The target is a DUF2267 domain-containing protein from Streptomyces.

Target sequence: MRLDEFLTLVRDRGEYHSEDEAEQVSRAVLWVVASRVGPEEATALASDLPAPLAEALRLERGRPESFGRDEFLQRVAQQTGARPRTAEWDAGAVLSTLTEAVPGERVDRLLTHLPTDCADLFGRTAGR

Starting binder: PTIMEVSEQLRDELDPNDSEAMLAIRQFRSAAKKGDKEKMQAALAELRSEGAITSVRAEEVHQELERQVAALN

Here is the predicted structure of the unmutated complex.
């Protein structure tokens, strides 16, 4: 998926005022994803994304951190300067677009590395 | 005016630094695109309850919402 396609979808889903805002939100969410899944999975995800988004995934170089959904959203909020409720909205807009931008097997692999309560952020029903 | 045009007017009236109001208007606009009246009303109620819009303004938008939904049927 090209960058302009990705950001158009994110902007539309998030109701962002500009493409620049959509890009900033996308980079923030992807950076936190990289922190949670670690550099190996972040590098693999980056190979499926256009350069500015791939760069956000490569900013994190530490080992994967073990944190849950609430901490995930708090970190997104810190990156965007927003509250956790806004971070949930932002994560949903970006991650649901991500599921369309990359192969489904990539999404499935990401979900195995994320807390099970994060599946709804991808537009997926958590396992029942 | 369309409900989306009304929503743009509301967004322009809000304080862009009021993060809760900005979230609520985004939720309202997303729901409006899907025709989800219940979520539209919930987002409008949020704007009113936090004081981001006046009760008079909230009633004006609610009446426009009812007009637009009726037009879709």
């Amino acid at each position: 998926m090209r960058l302009d396609e990705f950001l158009t979808l994110v902007r539309d889903r998030g109701e962002y005022h500009s493409e620049d805002e959509a890009e900033q939100v996308s980079r923030a969410v992807l950076w936190v994803v990289a922190s949670r899944v670690g550099p190996e999975e972040a590098t693999a995800l980056a190979s499926d994304l256009p350069a500015p988004l791939a760069e956000a995934l490569r900013l994190e170089r530490g080992r994967p951190e073990s944190f849950g959904r609430d901490e995930f959203l708090q970190r997104v909020a810190q990156q965007t300067g927003a509250r956790p409720r806004t971070a949930e909205w932002d994560a949903g807009a970006v991650l649901s677009t991500l599921t369309e931008a990359v192969p489904g097997e990539r999404v499935d692999r990401l979900l195995t590395h994320l807390p099970t309560d994060c599946a709804d952020l991808f537009g997926r029903t958590a396992g029942r | 005016p369309t409900i989306m045009e009304v929503s743009e007017q509301l967004r322009d009236e809000l304080d862009p630094n009021d993060s809760e109001a900005m979230l609520a208007i985004r939720q309202f606009r997303s729901a409006a695109k899907k025709g989800d009246k219940e979520k539209m009303q919930a987002a409008l109620a949020e704007l009113r309850s936090e004081g981001a819009i006046t009760s008079v303004r909230a009633e004006e938008v609610h009446q426009e919402l009812e007009r637009q939904v009726a037009a879709l049927n």

All structures and binding changes described here are computational predictions, not experimental observations.

## Variant 1

Problem: What do Glu20Gln, Leu23Phe and Ser30Lys, all in binder helix 2, do?

Solution: They are expected to hurt. Originally, binder Glu20 forms salt bridges with target Arg83 and Arg85, Leu23 packs against target Arg85, Thr86 and Trp89, and Ser30 also meets that tryptophan. The variant cannot be placed reliably, so lost charge and crowding are only possible causes. The starting binder remains the working design.

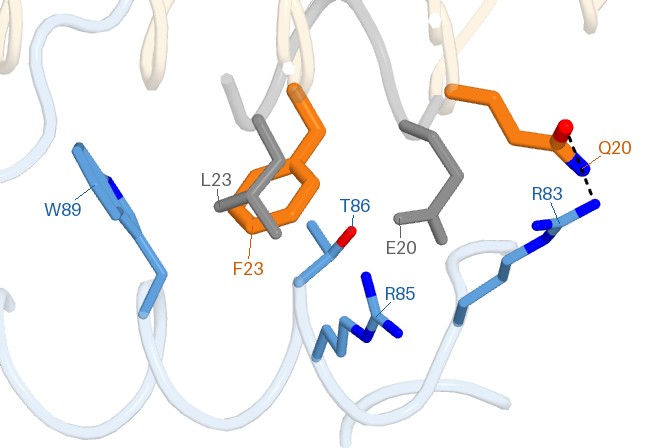
Leu23Phe and Glu20Gln, with old side chains gray, new ones orange, and target Arg83, Arg85, Thr86 and Trp89 blue. In every panel, a dashed line is a polar contact in that particular model; the discussion ignores those that don't recur across predictions.

## Variant 2

Problem: How does the binder fare with Arg11Asn, Glu20Trp and Leu23Asp?

Solution: The set is predicted to be strongly deleterious. Binder Arg11, in helix 1, only grazes target Glu15 and His17 beforehand. No dependable pose emerges, but tryptophan cannot form salt bridges, and aspartate probably suits leucine's packing site poorly.

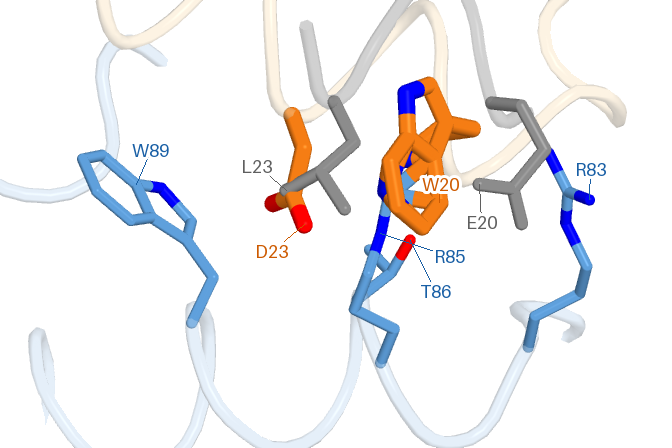
Leu23Asp and Glu20Trp beside target Arg83, Arg85, Thr86 and Trp89.

## Variant 3

Problem: What follows from Glu20Pro and Gln27Met in helix 2?

Solution: The pair is expected to help and enters the working design. Binder Pro20 gives up the salt bridges but still rests against target Arg83. Met27, like the glutamine before it, lies against target Trp89. Proline may steady the start of the helix, and nonpolar methionine may suit the aromatic ring better.

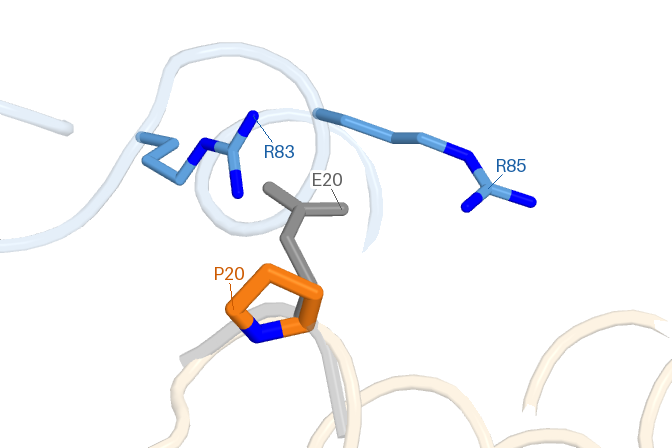
Glu20Pro with target Arg83 and Arg85.

## Variant 4

Problem: What is the effect of Ser19Thr, Arg29Asn and Glu46Val?

Solution: They are expected to hurt badly. In the working design, Ser19 brushes target Thr86, Arg29 pairs with target Glu15, and Glu46 reaches from helix 3 to target Arg85. The variant's placement is uncertain, but its neutral replacements could keep neither salt bridge.

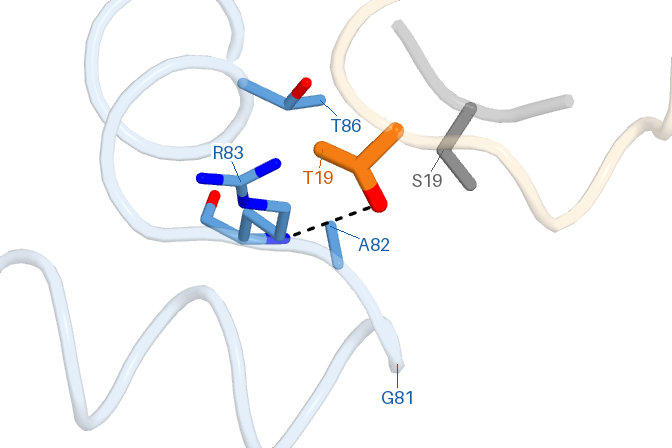
Ser19Thr near target Gly81, Ala82, Arg83 and Thr86.

## Variant 5

Problem: How do Pro1Gln, at the binder's N-terminus, and Val56Glu, in helix 4, fare?

Solution: They are predicted to be beneficial, and both are carried forward. Neither position touches the target consistently before or after, so contacts do not explain the gain.

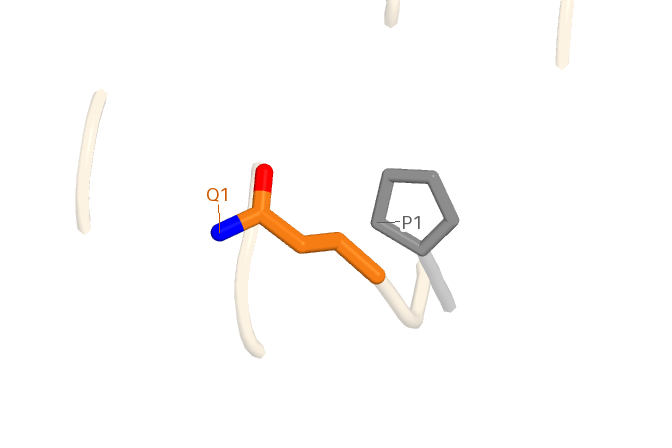
Pro1Gln, with no target residue close enough to show.

## Variant 6

Problem: What happens with Gln1Pro, Val6Thr and Pro20Glu?

Solution: This combination is predicted to be strongly deleterious. Binder positions 1 and 6 make no lasting target contact, while Glu20 trades proline's packing for salt bridges to target Arg83 and Arg85. Restoring charge pairs is evidently no guarantee of improvement, though the other mutations may share the blame.

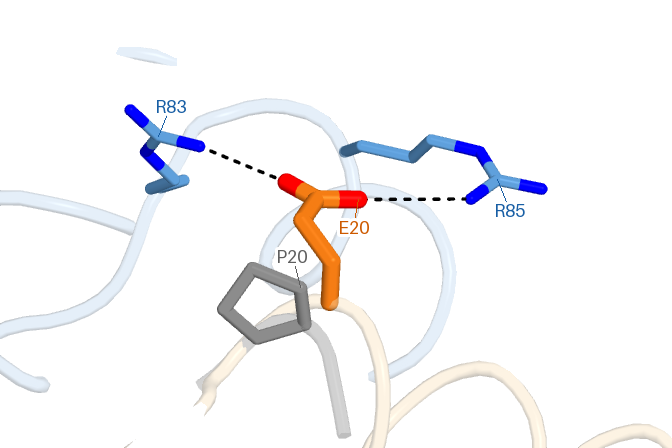
Pro20Glu beside target Arg83 and Arg85.

## Variant 7

Problem: What do Val6Ala in helix 1 and Glu46Asp in helix 3 do?

Solution: They are expected to hurt. Binder position 6 stays off the interface, the shorter Asp46 retains the salt bridge to target Arg85, and binder Arg26 gains packing against target Gly14. These contacts offer no clear cause.

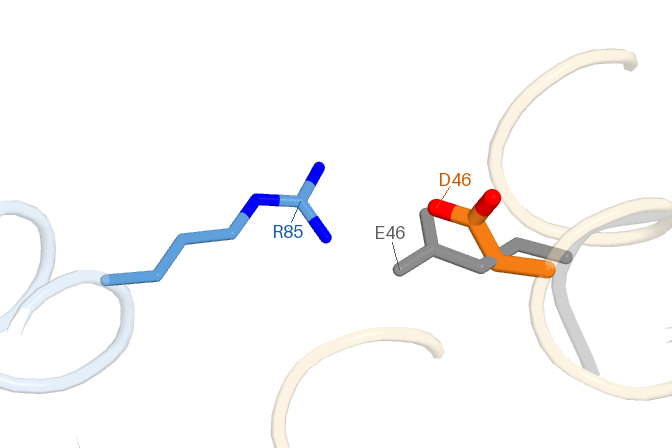
Glu46Asp with target Arg85.

## Variant 8

Problem: How does the design respond to Met22His in helix 2 and Gln68Asp in helix 4?

Solution: The pair is expected to hurt considerably. Neither site engages the target steadily in either form. Elsewhere, binder Asp18 gains contacts with target Ala82 and Arg83, while binder Arg26 loses its salt bridge to target Glu21, suggesting an unfavorable shift across the interface.

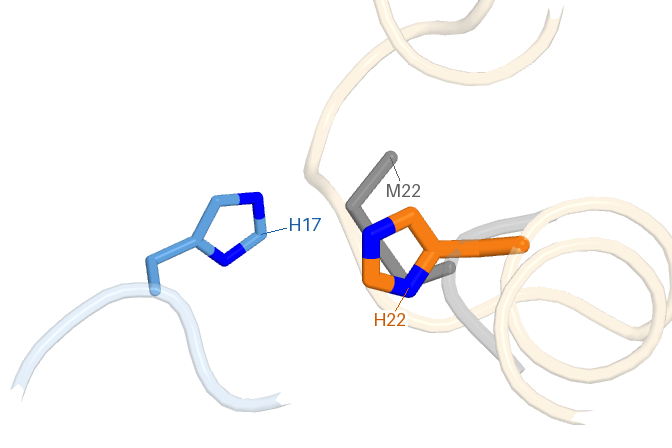
Met22His near target His17.

## Variant 9

Problem: What comes of Arg26His and Ser30Arg in helix 2?

Solution: They are predicted to be highly deleterious. Binder Arg26 normally lies against target Glu15, Tyr16 and Trp89 while pairing with Glu21. No reliable complex is modelled, but histidine probably lacks the reach and charge for this role, and binder Arg30 may crowd target Trp89.

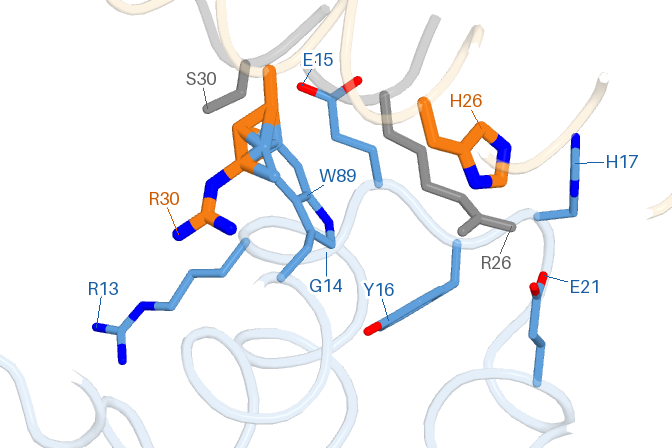
Arg26His and Ser30Arg among target residues including Glu15, Tyr16, Glu21 and Trp89.

## Variant 10

Problem: What if Val6Ala, Ser19Pro and Met22His are combined?

Solution: The result is predicted to be deleterious. Binder position 19 loses its light touch on target Thr86, and positions 6 and 22 remain unengaged. Binder Arg26 again loses target Glu21, as in the earlier His22 variant, although neither variant isolates that mutation.

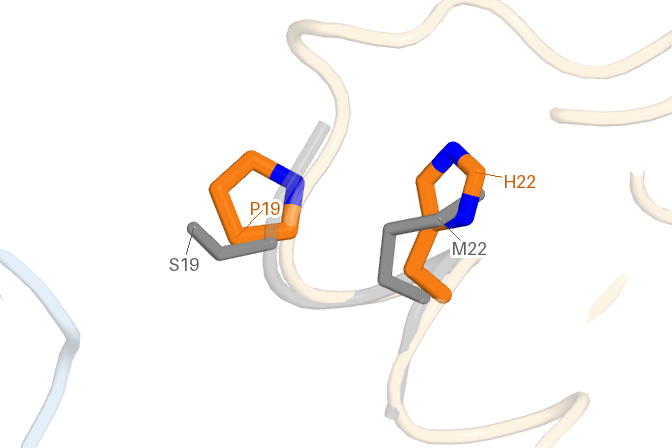
Ser19Pro and Met22His, with no target residue near enough to show.

## Variant 11

Problem: How do Gln1Pro, Asp12Glu and Ser19Pro affect the binder?

Solution: They are expected to hurt substantially. Binder positions 1 and 12 have no persistent target partner, and position 19 swaps a glancing contact with target Thr86 for one with Arg83. So small a contact change leaves the loss unexplained.

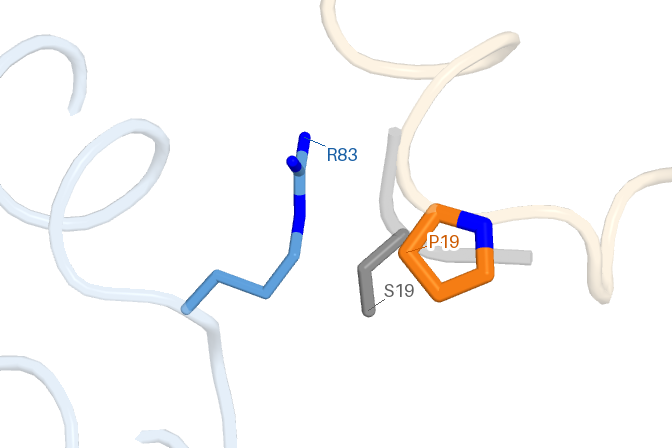
Ser19Pro beside target Arg83.

## Variant 12

Problem: What is the effect of Lys33Tyr with Glu46Asp?

Solution: A strongly deleterious effect is predicted. Binder Lys33, in helix 2, hydrogen-bonds to the backbone of target Asp12 and pairs with target Glu15. The variant has no trustworthy pose. Since binder Asp46 can still reach target Arg85 in variant 7, losing lysine's charge is a plausible contributor.

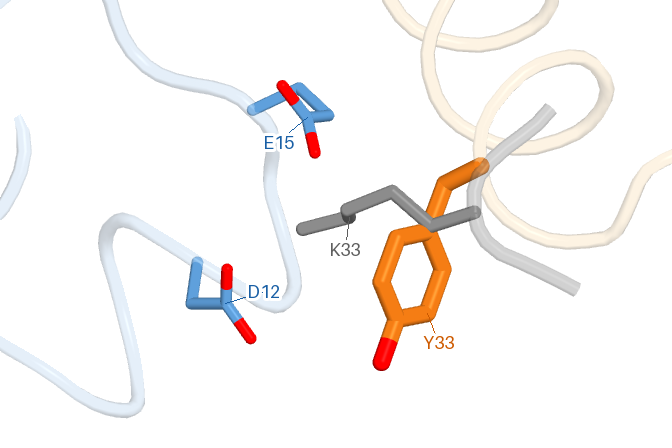
Lys33Tyr laid onto the earlier design's pose, with target Asp12 and Glu15.

## Variant 13

Problem: What happens with binder mutations Asp12Glu, Ser19Pro and Met27Gln?

Solution: Together they are expected to hurt greatly, and the binding geometry becomes uncertain. Removing methionine from target Trp89 may matter, but the other two mutations also appear in the unfavorable variant 11.

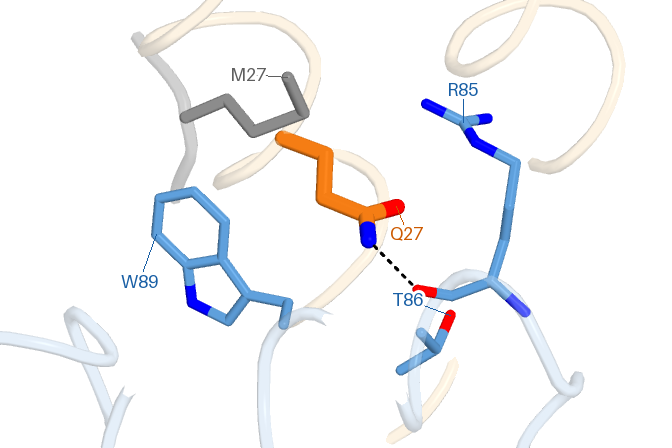
Met27Gln with target Arg85, Thr86 and Trp89.

## Variant 14

Problem: How do Met27His and Arg29Lys fare?

Solution: They are predicted to be severely deleterious, with no dependable placement on the target. Histidine is more polar than the methionine it replaces at target Trp89. Lysine keeps the charge but may not reproduce arginine's packing and pairing with target Glu15.

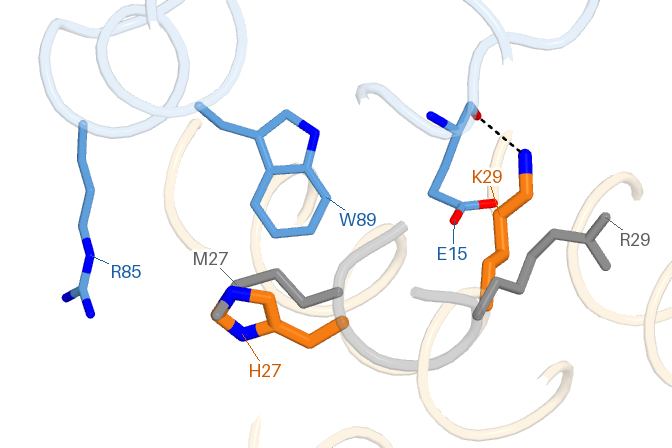
Met27His and Arg29Lys near target Glu15, Arg85 and Trp89.

## Variant 15

Problem: What do Ser19Asp, Met22Gln and Glu56Pro do?

Solution: They are expected to help greatly, and all join the working design. Where serine only brushes target Thr86, binder Asp19 packs against target Ala82 and Thr86 and hydrogen-bonds to Thr86 and the Arg83 backbone. Binder Gln22 now grazes target His17, position 56 stays off the interface, and binder Arg11 gains a hydrogen bond to the backbone of target Glu15. The new carboxylate, a good hydrogen-bond acceptor, plausibly anchors this end of helix 2, though its effect is not isolated.

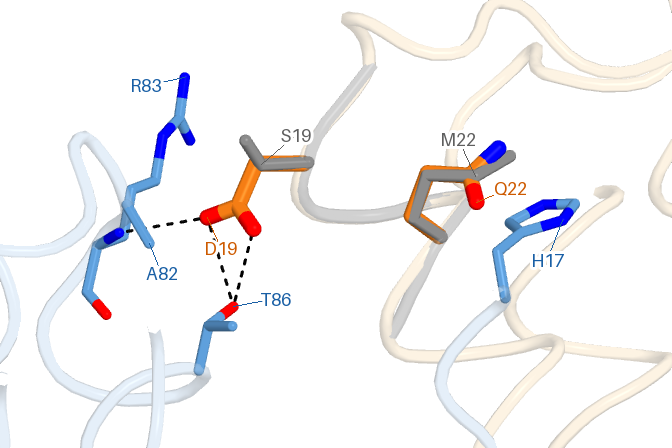
Ser19Asp and Met22Gln with target His17, Ala82, Arg83 and Thr86.

## Variant 16

Problem: What follows from Met4Arg in helix 1 and Arg26Ser in helix 2?

Solution: The pair is predicted to be strongly deleterious, and its pose is unresolved. Binder Met4 only skims target Glu15, so the likelier cause is that little Ser26 cannot replace arginine's broad packing or its salt bridge to target Glu21.

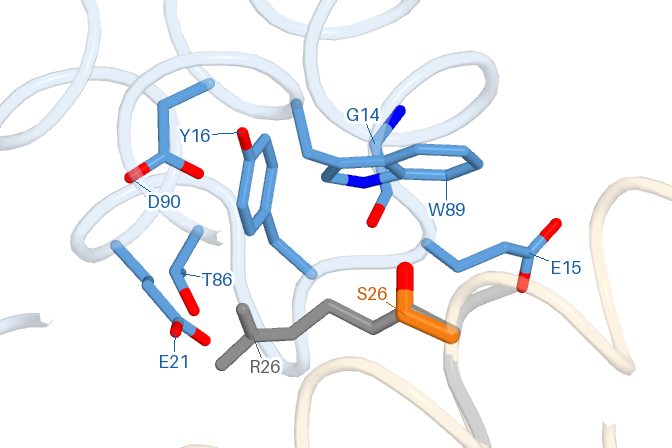
Arg26Ser laid onto the earlier design's pose, with target residues including Glu15, Tyr16, Glu21 and Trp89.

## Variant 17

Problem: How does the design respond to Leu23Met and Glu46Gln?

Solution: These mutations are expected to hurt badly. Binder Met23 keeps target Thr86 and Trp89 but loses Arg85, which neutral Gln46 now scarcely touches. Binder Asp19 also loses target Ala82, although binder Lys33 gains a salt bridge to target Asp12. A looser hold on target Arg85 may explain the decline.

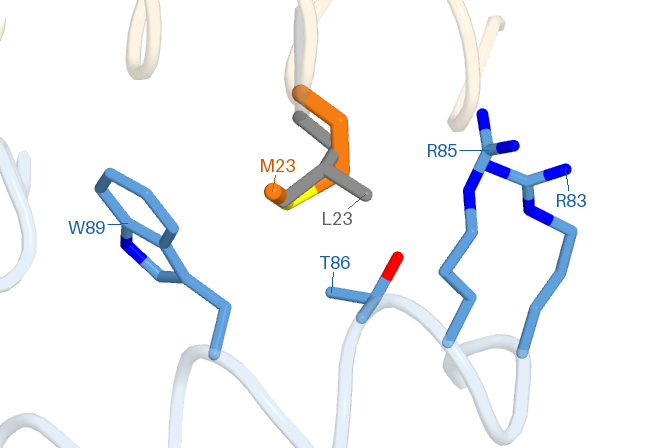
Leu23Met beside target Arg83, Arg85, Thr86 and Trp89.

## Variant 18

Problem: What comes of Asp19Pro and Met27Gln?

Solution: They are predicted to be highly deleterious. Binder Pro19 rests against target Arg83 but lacks aspartate's hydrogen bonds, a likely cost. Gln27 still meets target Trp89, though with a more polar side chain. A new salt bridge from binder Lys33 to target Asp12 does not compensate.

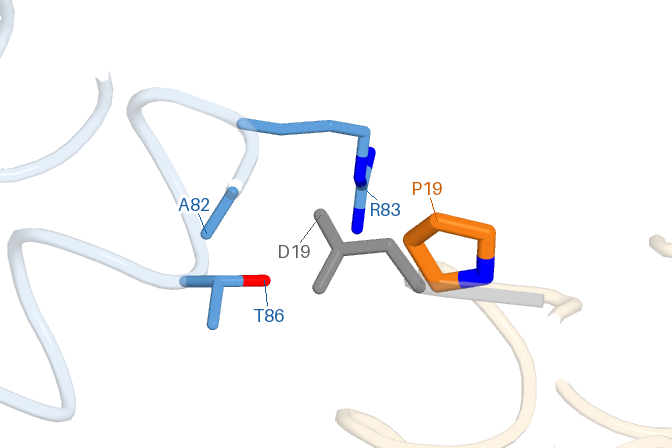
Asp19Pro with target Ala82, Arg83 and Thr86.

## Variant 19

Problem: What is the effect of Gln22Asn and Arg29Asn?

Solution: They are expected to hurt considerably. Binder Asn22 loses a faint contact with target His17, while Asn29 stays against target Glu15 without the salt bridge. That suggests packing alone is insufficient at position 29.

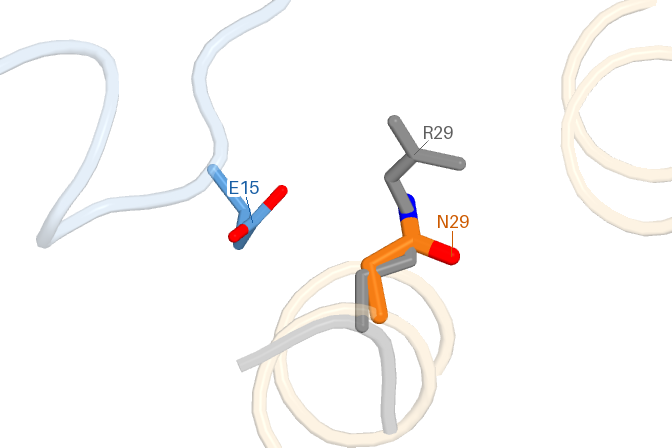
Arg29Asn beside target Glu15.

## What the target wants

The best design overall is variant 15, predicted to bind far better than the starting binder. It carries Pro1Gln, Ser19Asp, Glu20Pro, Met22Gln, Gln27Met and Val56Pro.

Final binder: QTIMEVSEQLRDELDPNDDPAQLAIRMFRSAAKKGDKEKMQAALAELRSEGAITSPRAEEVHQELERQVAALN

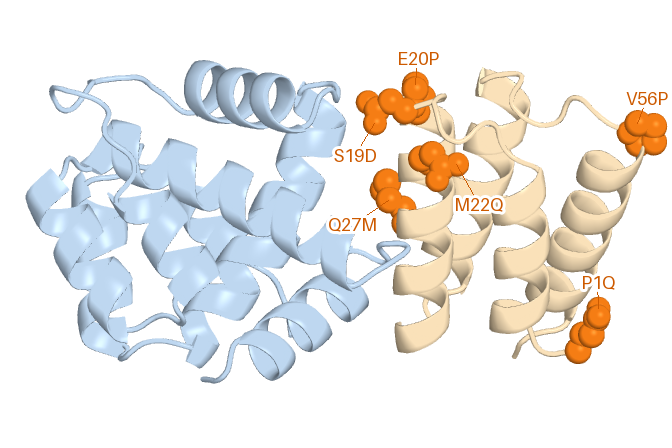
The final complex, with the target pale blue, the binder pale orange and side chains that differ from the start as orange spheres.

The predictions favor an interface carried by binder helix 2, although every variant combines mutations, so individual preferences are inferred. At one end, they favor a hydrogen-bonding Asp19 at target Arg83 and Thr86, followed by a compact Pro20. Around target Trp89, they favor the binder's nonpolar Leu23 and Met27 and small Ser30.

Long, charged binder side chains complete the site: Arg26 for target Glu21, Arg29 and Lys33 for target Glu15, and Glu46 for target Arg85. Binder Arg11 adds a hydrogen bond to the target backbone.

The predictions disfavor combinations that remove these salt bridges, replace binder Leu23, put polar residues at position 27, add long basic ones at 30 or place proline at 19. Even the conservative Arg29Lys and Glu46Asp appear only in variants expected to hurt.